The target is a CHAD domain-containing protein with the sequence: MILRKRMPDRLRPAWEAFHAQAQKVEAARRALLGCLPIGRVDPAPVPVGLDLVRDELHAVAKELKAWRVAEVEADWRAVREAVAEAERAIPRALRTATTTRELEELLDAVGEVVEPLDAWADAEQSWLRLRKRTRRWRPKGL

The starting design is a 64-residue minibinder with the sequence: SEEDRRRLRAYLESLVREYGPSAADLLYRVMDALLEQGFPPEEIESILRKFARIFGGEERRARR

Backbone model:
Amino acid sequence: MILRKRMPDRLRPAWEAFHAQAQKVEAARRALLGCLPIGRVDPAPVPVGLDLVRDELHAVAKELKAWRVAEVEADWRAVREAVAEAERAIPRALRTATTTRELEELLDAVGEVVEPLDAWADAEQSWLRLRKRTRRWRPKGL
Amino acid sequence: SEEDRRRLRAYLESLVREYGPSAADLLYRVMDALLEQGFPPEEIESILRKFARIFGGEERRARR
Repeated sequence: MILRKRMPDRLRPAWEAFHAQAQKVEAARRALLGCLPIGRVDPAPVPVGLDLVRDELHAVAKELKAWRVAEVEADWRAVREAVAEAERAIPRALRTATTTRELEELLDAVGEVVEPLDAWADAEQSWLRLRKRTRRWRPKGL
Repeated sequence: SEEDRRRLRAYLESLVREYGPSAADLLYRVMDALLEQGFPPEEIESILRKFARIFGGEERRARR
């Protein structure tokens, strides 16, 4: 017997919209984290990464309703608030990245942008729990 | 000092236990770079925790 988990057909369009948005946000988050200095502070790359995150968050914010369904309503609200929180943190992080000489201040500012985005990972776990096992049991030779 | 390095290594390993192993190589590189720059151990510990927290989300995302 082979068990496979599938997103229910009714939820599939919303799940695919969520997944596409989550991948775009994750790519932007990774790009920003790749801009962080190791040891010495080089501020020039960090504003570029922050702009990429800002642009991606603006884009997904316009499309959040595409995956608003009852089964993940709490996660949807948490993600919407997390996006708003990250968007509010970006102007502060941009000012810090262009003015600070302290690595710890830069990390705090970037952290305020990326840590709220953990809500996307939490929402994905909720989505994956909605997949249902498909029983394809057919005894061979019976 | 060697005592400072031993203290920092122990702290770093506790962060790996707390936040997952995916950032471990990065944390060692950060520790070494900050020691070379003369940062005091207390500041290095604070910086290491911030890196571990920021990169700890990657461990959760890698488990998708």

The site is mostly helical. Target residues Leu33, Leu103, Leu107 and Gly111 form a nonpolar surface, joined by a loop running from Leu36 to Arg40. The site also carries many acidic side chains, including Glu26, Glu104, Asp108, Glu115 and Asp118, along with the basic Arg29 and Arg30. The binder meets it mainly through its third helix.

All structures and outcomes described here are computed predictions rather than measurements. Each variant adds one mutation to the baseline, the best design so far, which is initially the starting design.

## Variant 1: I47T

With I47T, predicted affinity falls sharply. The binder's Ile47 rests against target Leu103 and Glu104, whereas the threonine variant cannot be placed reliably on the target. A smaller, more polar side chain probably covers Leu103 poorly.

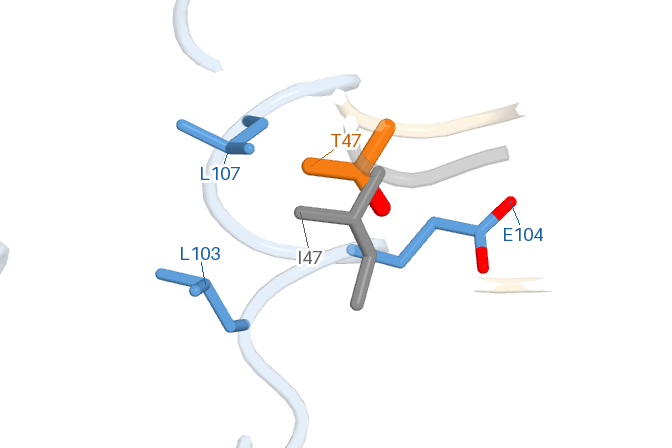
I47T is shown with the old side chain in gray, the new one in orange, and target Leu103, Glu104 and Leu107 in blue. Throughout, dashed lines are the polar contacts of just the one model drawn; the text follows the consensus of the predictions, so the two can differ.

## Variant 2: F51V

F51V leaves predicted affinity about the same. Valine keeps the phenylalanine's contact with target Leu107 and adds one with Ile38, which binder Phe55 now also reaches. An aromatic ring appears unnecessary here, but without a gain the baseline keeps Phe51.

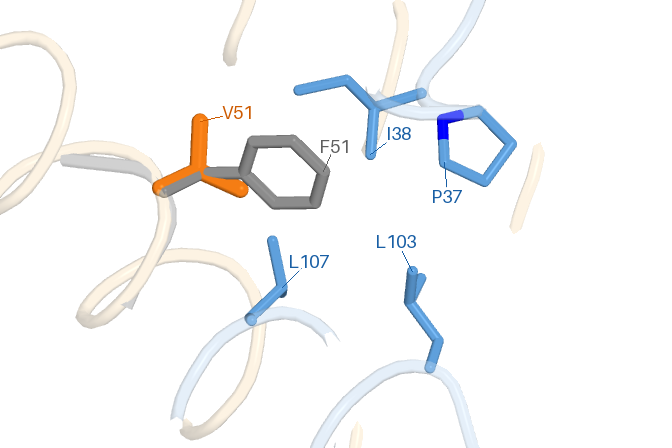
F51V is shown with target Pro37, Ile38, Leu103 and Leu107.

## Variant 3: R60M

Predicted affinity is essentially unchanged by R60M. The arginine forms a salt bridge with target Asp118, while methionine makes no lasting contact with the target. That bridge seems to contribute little in this baseline.

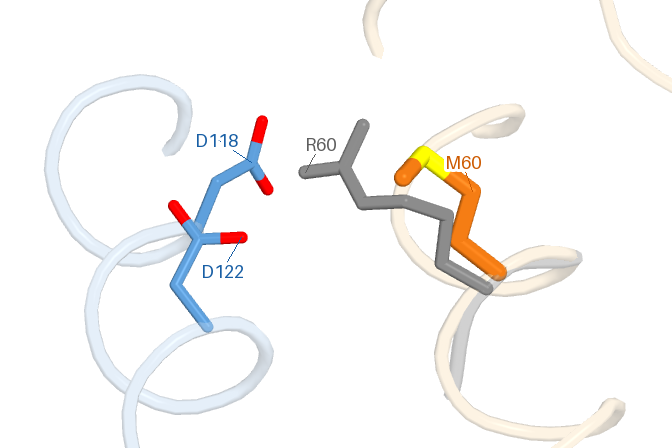
R60M is shown with target Asp118 and Asp122.

## Variant 4: K50G

K50G gives a much lower predicted affinity. Binder Lys50 lies along target Glu104, Leu107 and Asp108 and forms a salt bridge with Asp108. With glycine, no dependable bound arrangement emerges. Removing the side chain gives up both packing and charge pairing, and glycine may also loosen the helix.

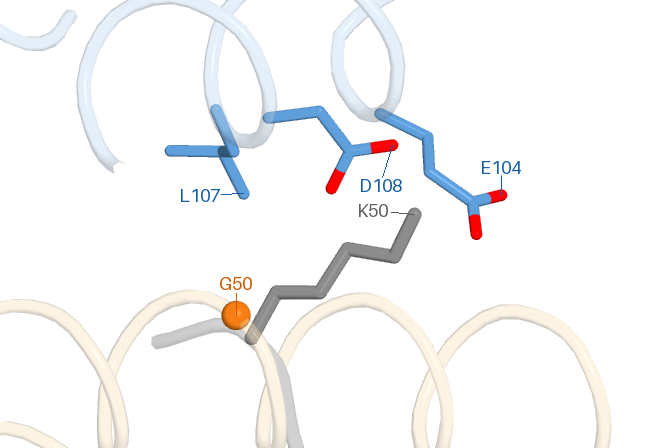
K50G is shown with target Glu104, Leu107 and Asp108.

## Variant 5: Q37T

Predicted affinity falls with Q37T. From the binder's second helix, Gln37 reaches Gly39 in the target loop, but threonine holds no consistent contact. The shorter side chain probably cannot span the gap.

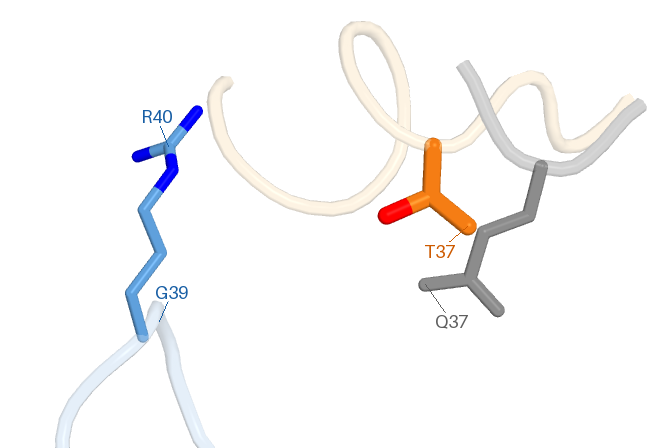
Q37T is shown with target Gly39 and Arg40.

## Variant 6: K50Y

For K50Y, predicted affinity is far lower, and the binder's position on the target becomes uncertain. Tyrosine has ample nonpolar surface but cannot replace the lysine's salt bridge with target Asp108. Its rigid ring may also fit badly where a flexible chain lies in the baseline.

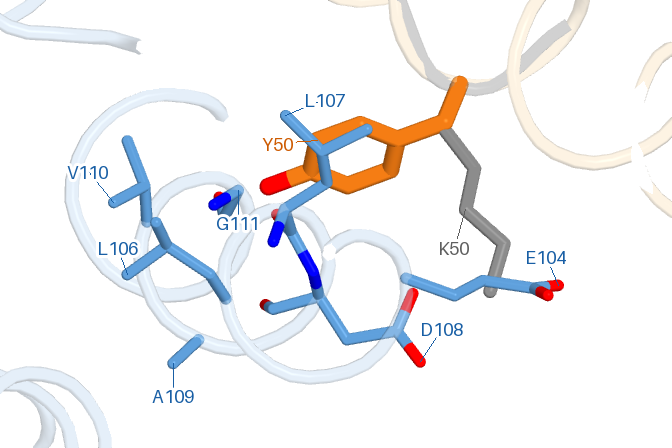
K50Y is overlaid on the baseline pose, with target residues including Glu104, Leu107, Asp108 and Gly111.

## Variant 7: A33L

A33L lowers predicted affinity. Ala33, in the binder's second helix, only grazes target Ile38, and leucine makes similarly marginal contact with Ile38 and Gly39. Binder Phe51 also gains contact with Ile38. These changes do not explain the loss, although extra bulk beside the loop may be unfavorable.

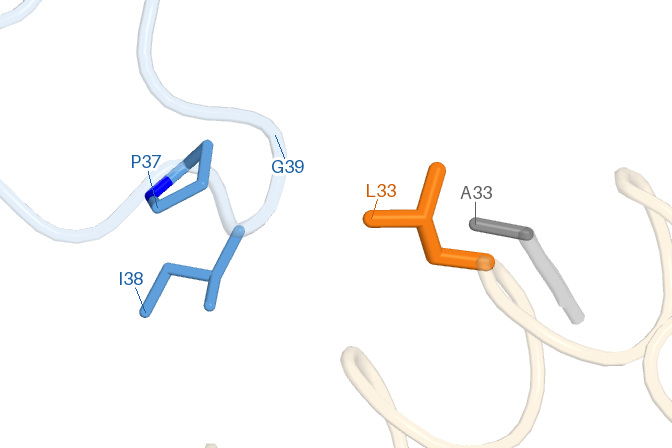
A33L is shown with target Pro37, Ile38 and Gly39.

## Variant 8: R61L

After R61L, predicted affinity holds roughly steady. Binder Arg61 contacts target Glu26 and Ala121, forms salt bridges with Glu26 and Asp118, and hydrogen-bonds to the Leu117 backbone, but it also sits near the like charge of Arg29. Leucine keeps only the packing against Glu26 and Ala121. Relief from repulsion may offset the lost polar interactions, or they may simply be worth little.

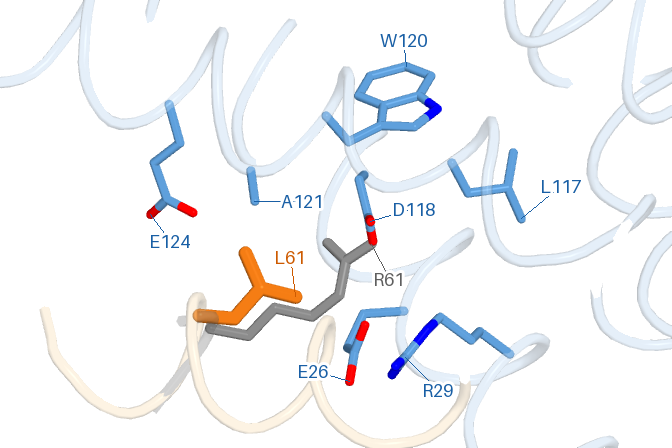
R61L is shown with target residues including Glu26, Arg29, Leu117, Asp118 and Ala121.

## Variant 9: K50N

Predicted affinity falls steeply with K50N, and the modelled complex is unreliable. Asparagine is neutral and probably too short to reproduce the lysine's reach across target Leu107 and Asp108. Polarity alone does not seem sufficient here.

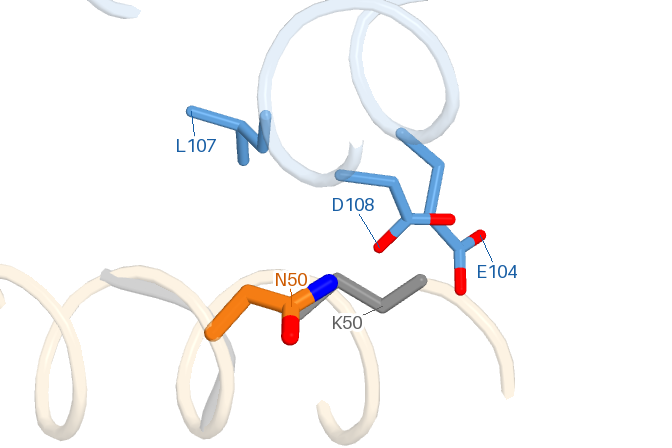
K50N is overlaid on the baseline pose, with target Glu104, Leu107 and Asp108.

## Variant 10: A33F

With A33F, predicted affinity is lower. Unlike alanine, the ring makes substantial contact with target Ile38 and Gly39, and binder Phe51 also picks up Ile38. However, binder Ile54 loses target Leu107, and binder Arg61 loses target Ala121. Together with the leucine result, this suggests that bulk at binder position 33 disturbs the overall fit.

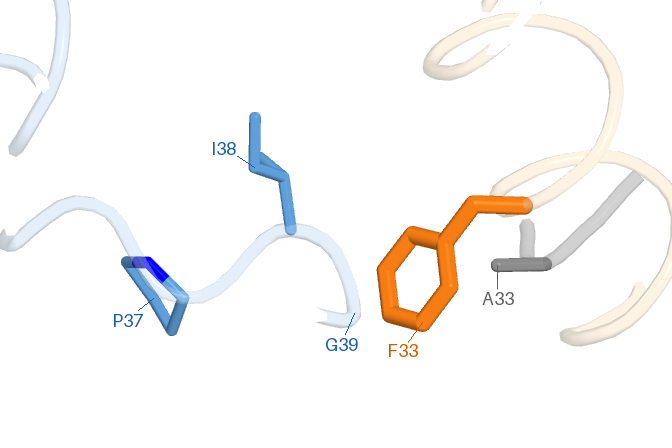
A33F is shown with target Pro37, Ile38 and Gly39.

## Variant 11: R61K

R61K makes little difference to predicted affinity. Lysine retains the positive charge but sustains none of the arginine's target contacts, including the bridges to Glu26 and Asp118. As with leucine, the implication is that this polar network brings little net benefit. The starting design is still the baseline.

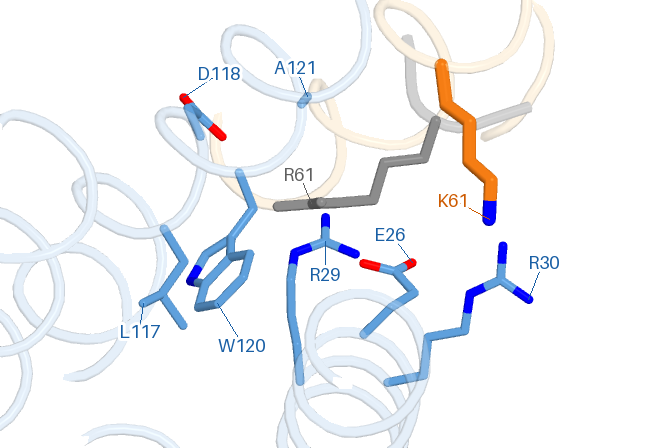
R61K is shown with target residues including Glu26, Arg29, Asp118 and Ala121.

## Variant 12: S46R

Predicted affinity rises with S46R. Ser46, in the binder's third helix, hydrogen-bonds to target Glu104, while arginine lies against that glutamate and forms a salt bridge with it. A long, positive side chain likely suits this acidic part of the site better than a small hydroxyl. S46R is carried forward as the new baseline.

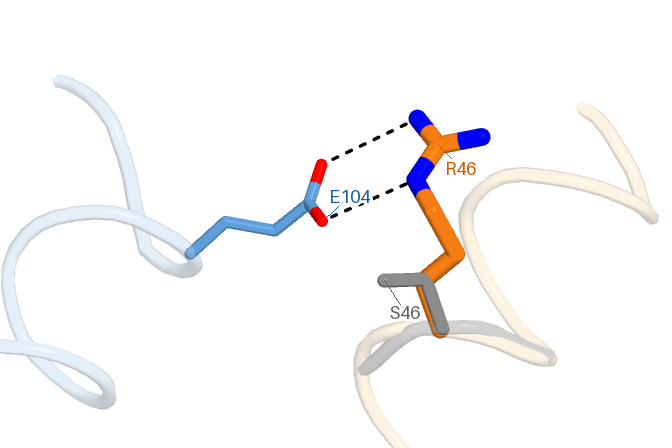
S46R is shown with target Glu104.

## Variant 13: K50H

Adding K50H makes predicted affinity much lower. Histidine still touches target Leu107 and Asp108, but the salt bridge is gone, and neither it nor binder Ile47 contacts target Glu104. Taken with glycine, tyrosine and asparagine, this suggests that the position needs lysine's combination of reach and positive charge.

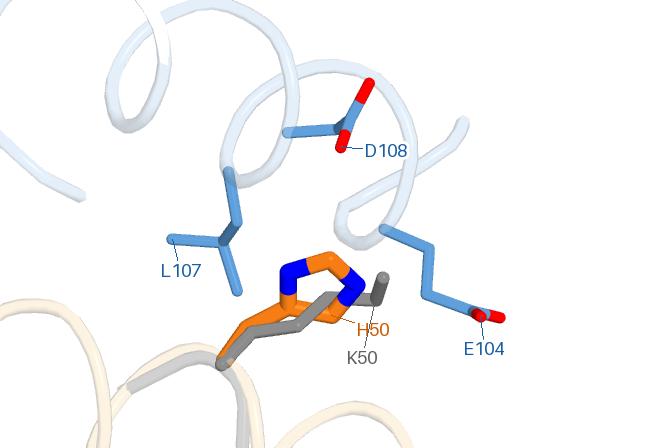
K50H is shown with target Glu104, Leu107 and Asp108.

## Variant 14: R61W

Predicted affinity is higher with R61W. In the current baseline, binder Arg61 pairs with target Glu26 while remaining close to the positive Arg29. Tryptophan instead settles against target Glu26, Arg29, Trp120 and Ala121 and hydrogen-bonds to Asp118. Binder Arg60 also gains a salt bridge with target Asp122, and binder Glu58 no longer sits near the like charge of target Glu26.

Leucine also removes the charge at this position, yet brings no gain. The benefit therefore probably involves the indole's broad surface and hydrogen-bond donor. R61W joins S46R in the baseline.

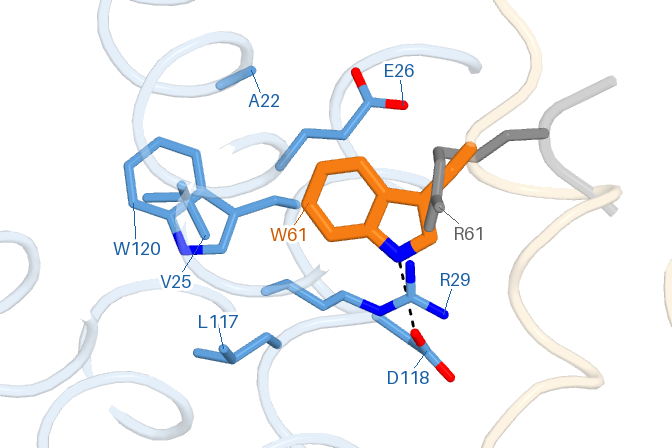
R61W is shown with target residues including Glu26, Arg29, Asp118 and Trp120.

## Variant 15: I47F

I47F causes a large fall in predicted affinity. Phenylalanine contacts target Leu103 and Glu104 just as isoleucine does, while, among other shifts, binder Gln37 loses a hydrogen bond to the backbone of target Arg40. The contacts do not readily account for so large a loss. Since threonine is also costly, the position may require isoleucine's size and shape as well as its nonpolar character.

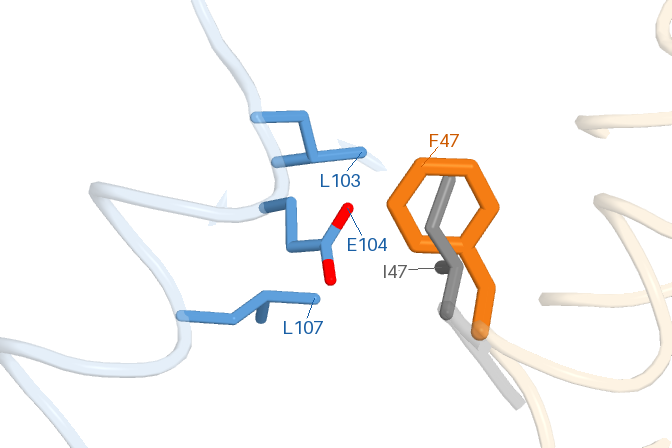
I47F is shown with target Leu103, Glu104 and Leu107.

## Variant 16: F51I

Predicted affinity hardly moves with F51I. Isoleucine preserves the contact with target Leu107 and adds Ile38, which binder Leu26 and Phe55 now also touch, while binder Gln37 loses its hydrogen bond to target Arg40. As with valine, a branched nonpolar side chain seems an adequate substitute for the ring. Phe51 stays in the baseline.

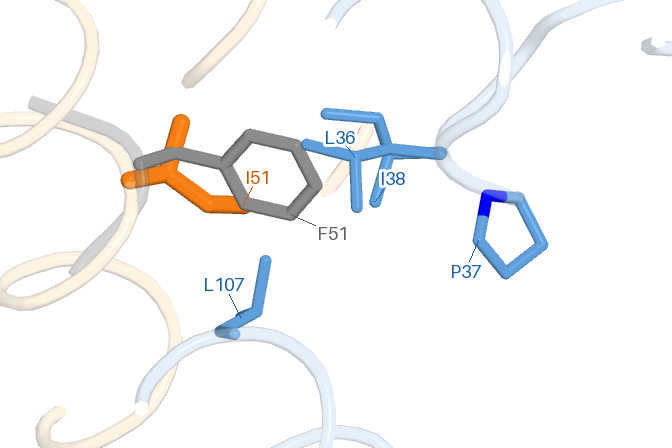
F51I is shown with target Leu36, Pro37, Ile38 and Leu107.

## Variant 17: R46M

With R46M, predicted affinity falls. Methionine only brushes target Glu104, giving up the arginine's close packing and salt bridge. A new contact between binder Leu34 and target Gly39 does not compensate. Methionine is also long and flexible, so charge is the likely source of arginine's advantage, and Arg46 is retained.

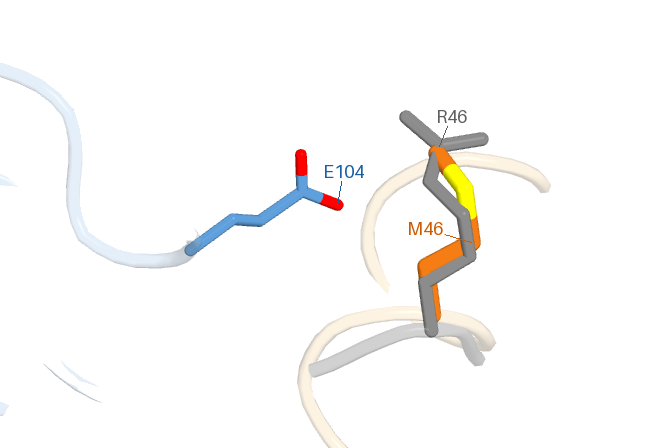
R46M is shown with target Glu104.

## Variant 18: R63K

R63K leaves predicted affinity at about the baseline level. Arg63, in the binder's C-terminal tail, has no persistent partner on the target, and lysine merely skims target Gln125. A conservative exchange at the edge of the interface would be expected to matter little, and it is not carried forward.

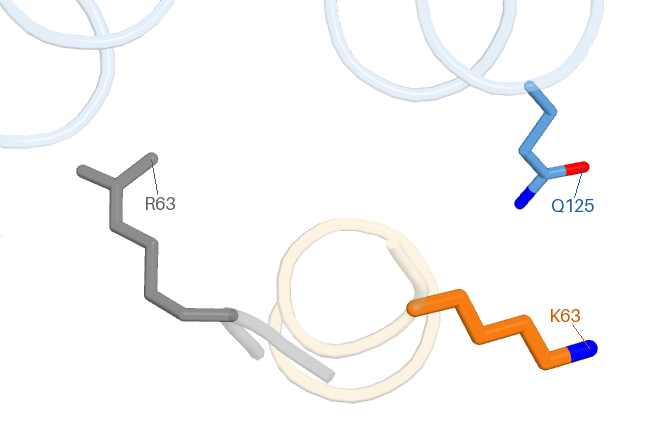
R63K is shown with target Gln125, with the baseline binder overlaid on the variant's pose.

## Final design

The best design combines S46R and R61W and has the sequence: SEEDRRRLRAYLESLVREYGPSAADLLYRVMDALLEQGFPPEEIERILRKFARIFGGEERWARR

Its predicted affinity is far higher than that of the starting design, and its interface is modelled with confidence.

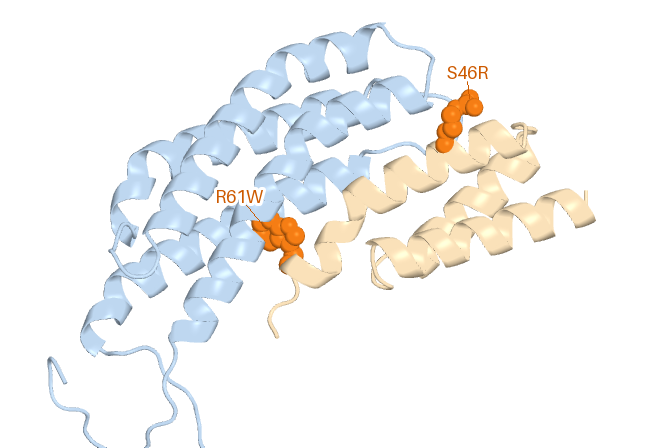
The final complex is shown with the target in pale blue, the binder in pale orange, and the S46R and R61W side chains as orange spheres.

## What the target wants from a binder

The predictions favor a helix that covers the target's nonpolar surface and presents positive side chains to the acidic residues around it. Binder Ile47, Phe51, Ile54 and Phe55 together cover target Leu103, Leu107, Gly111 and Leu33. Binder position 47 strongly prefers isoleucine to the alternatives tried, whereas position 51 accepts phenylalanine, valine or isoleucine.

The favored charge pairs are binder Lys50 with target Asp108, where every replacement is very costly, and binder Arg46 with target Glu104. Binder Arg53 also pairs with target Asp108 and Glu115, and binder Glu58 with target Arg29 and Arg30, although these positions, like 54 and 55, are untested. Some salt bridges appear dispensable, as at binder positions 60 and 61. At 61 the predictions prefer tryptophan, which combines broad packing with a hydrogen bond.

Beside the target loop, they favor the reach of glutamine at binder position 37 and a small alanine at 33. They argue against adding bulk at 33, shortening 37, reshaping 47, or removing the positive charge at 46 or 50.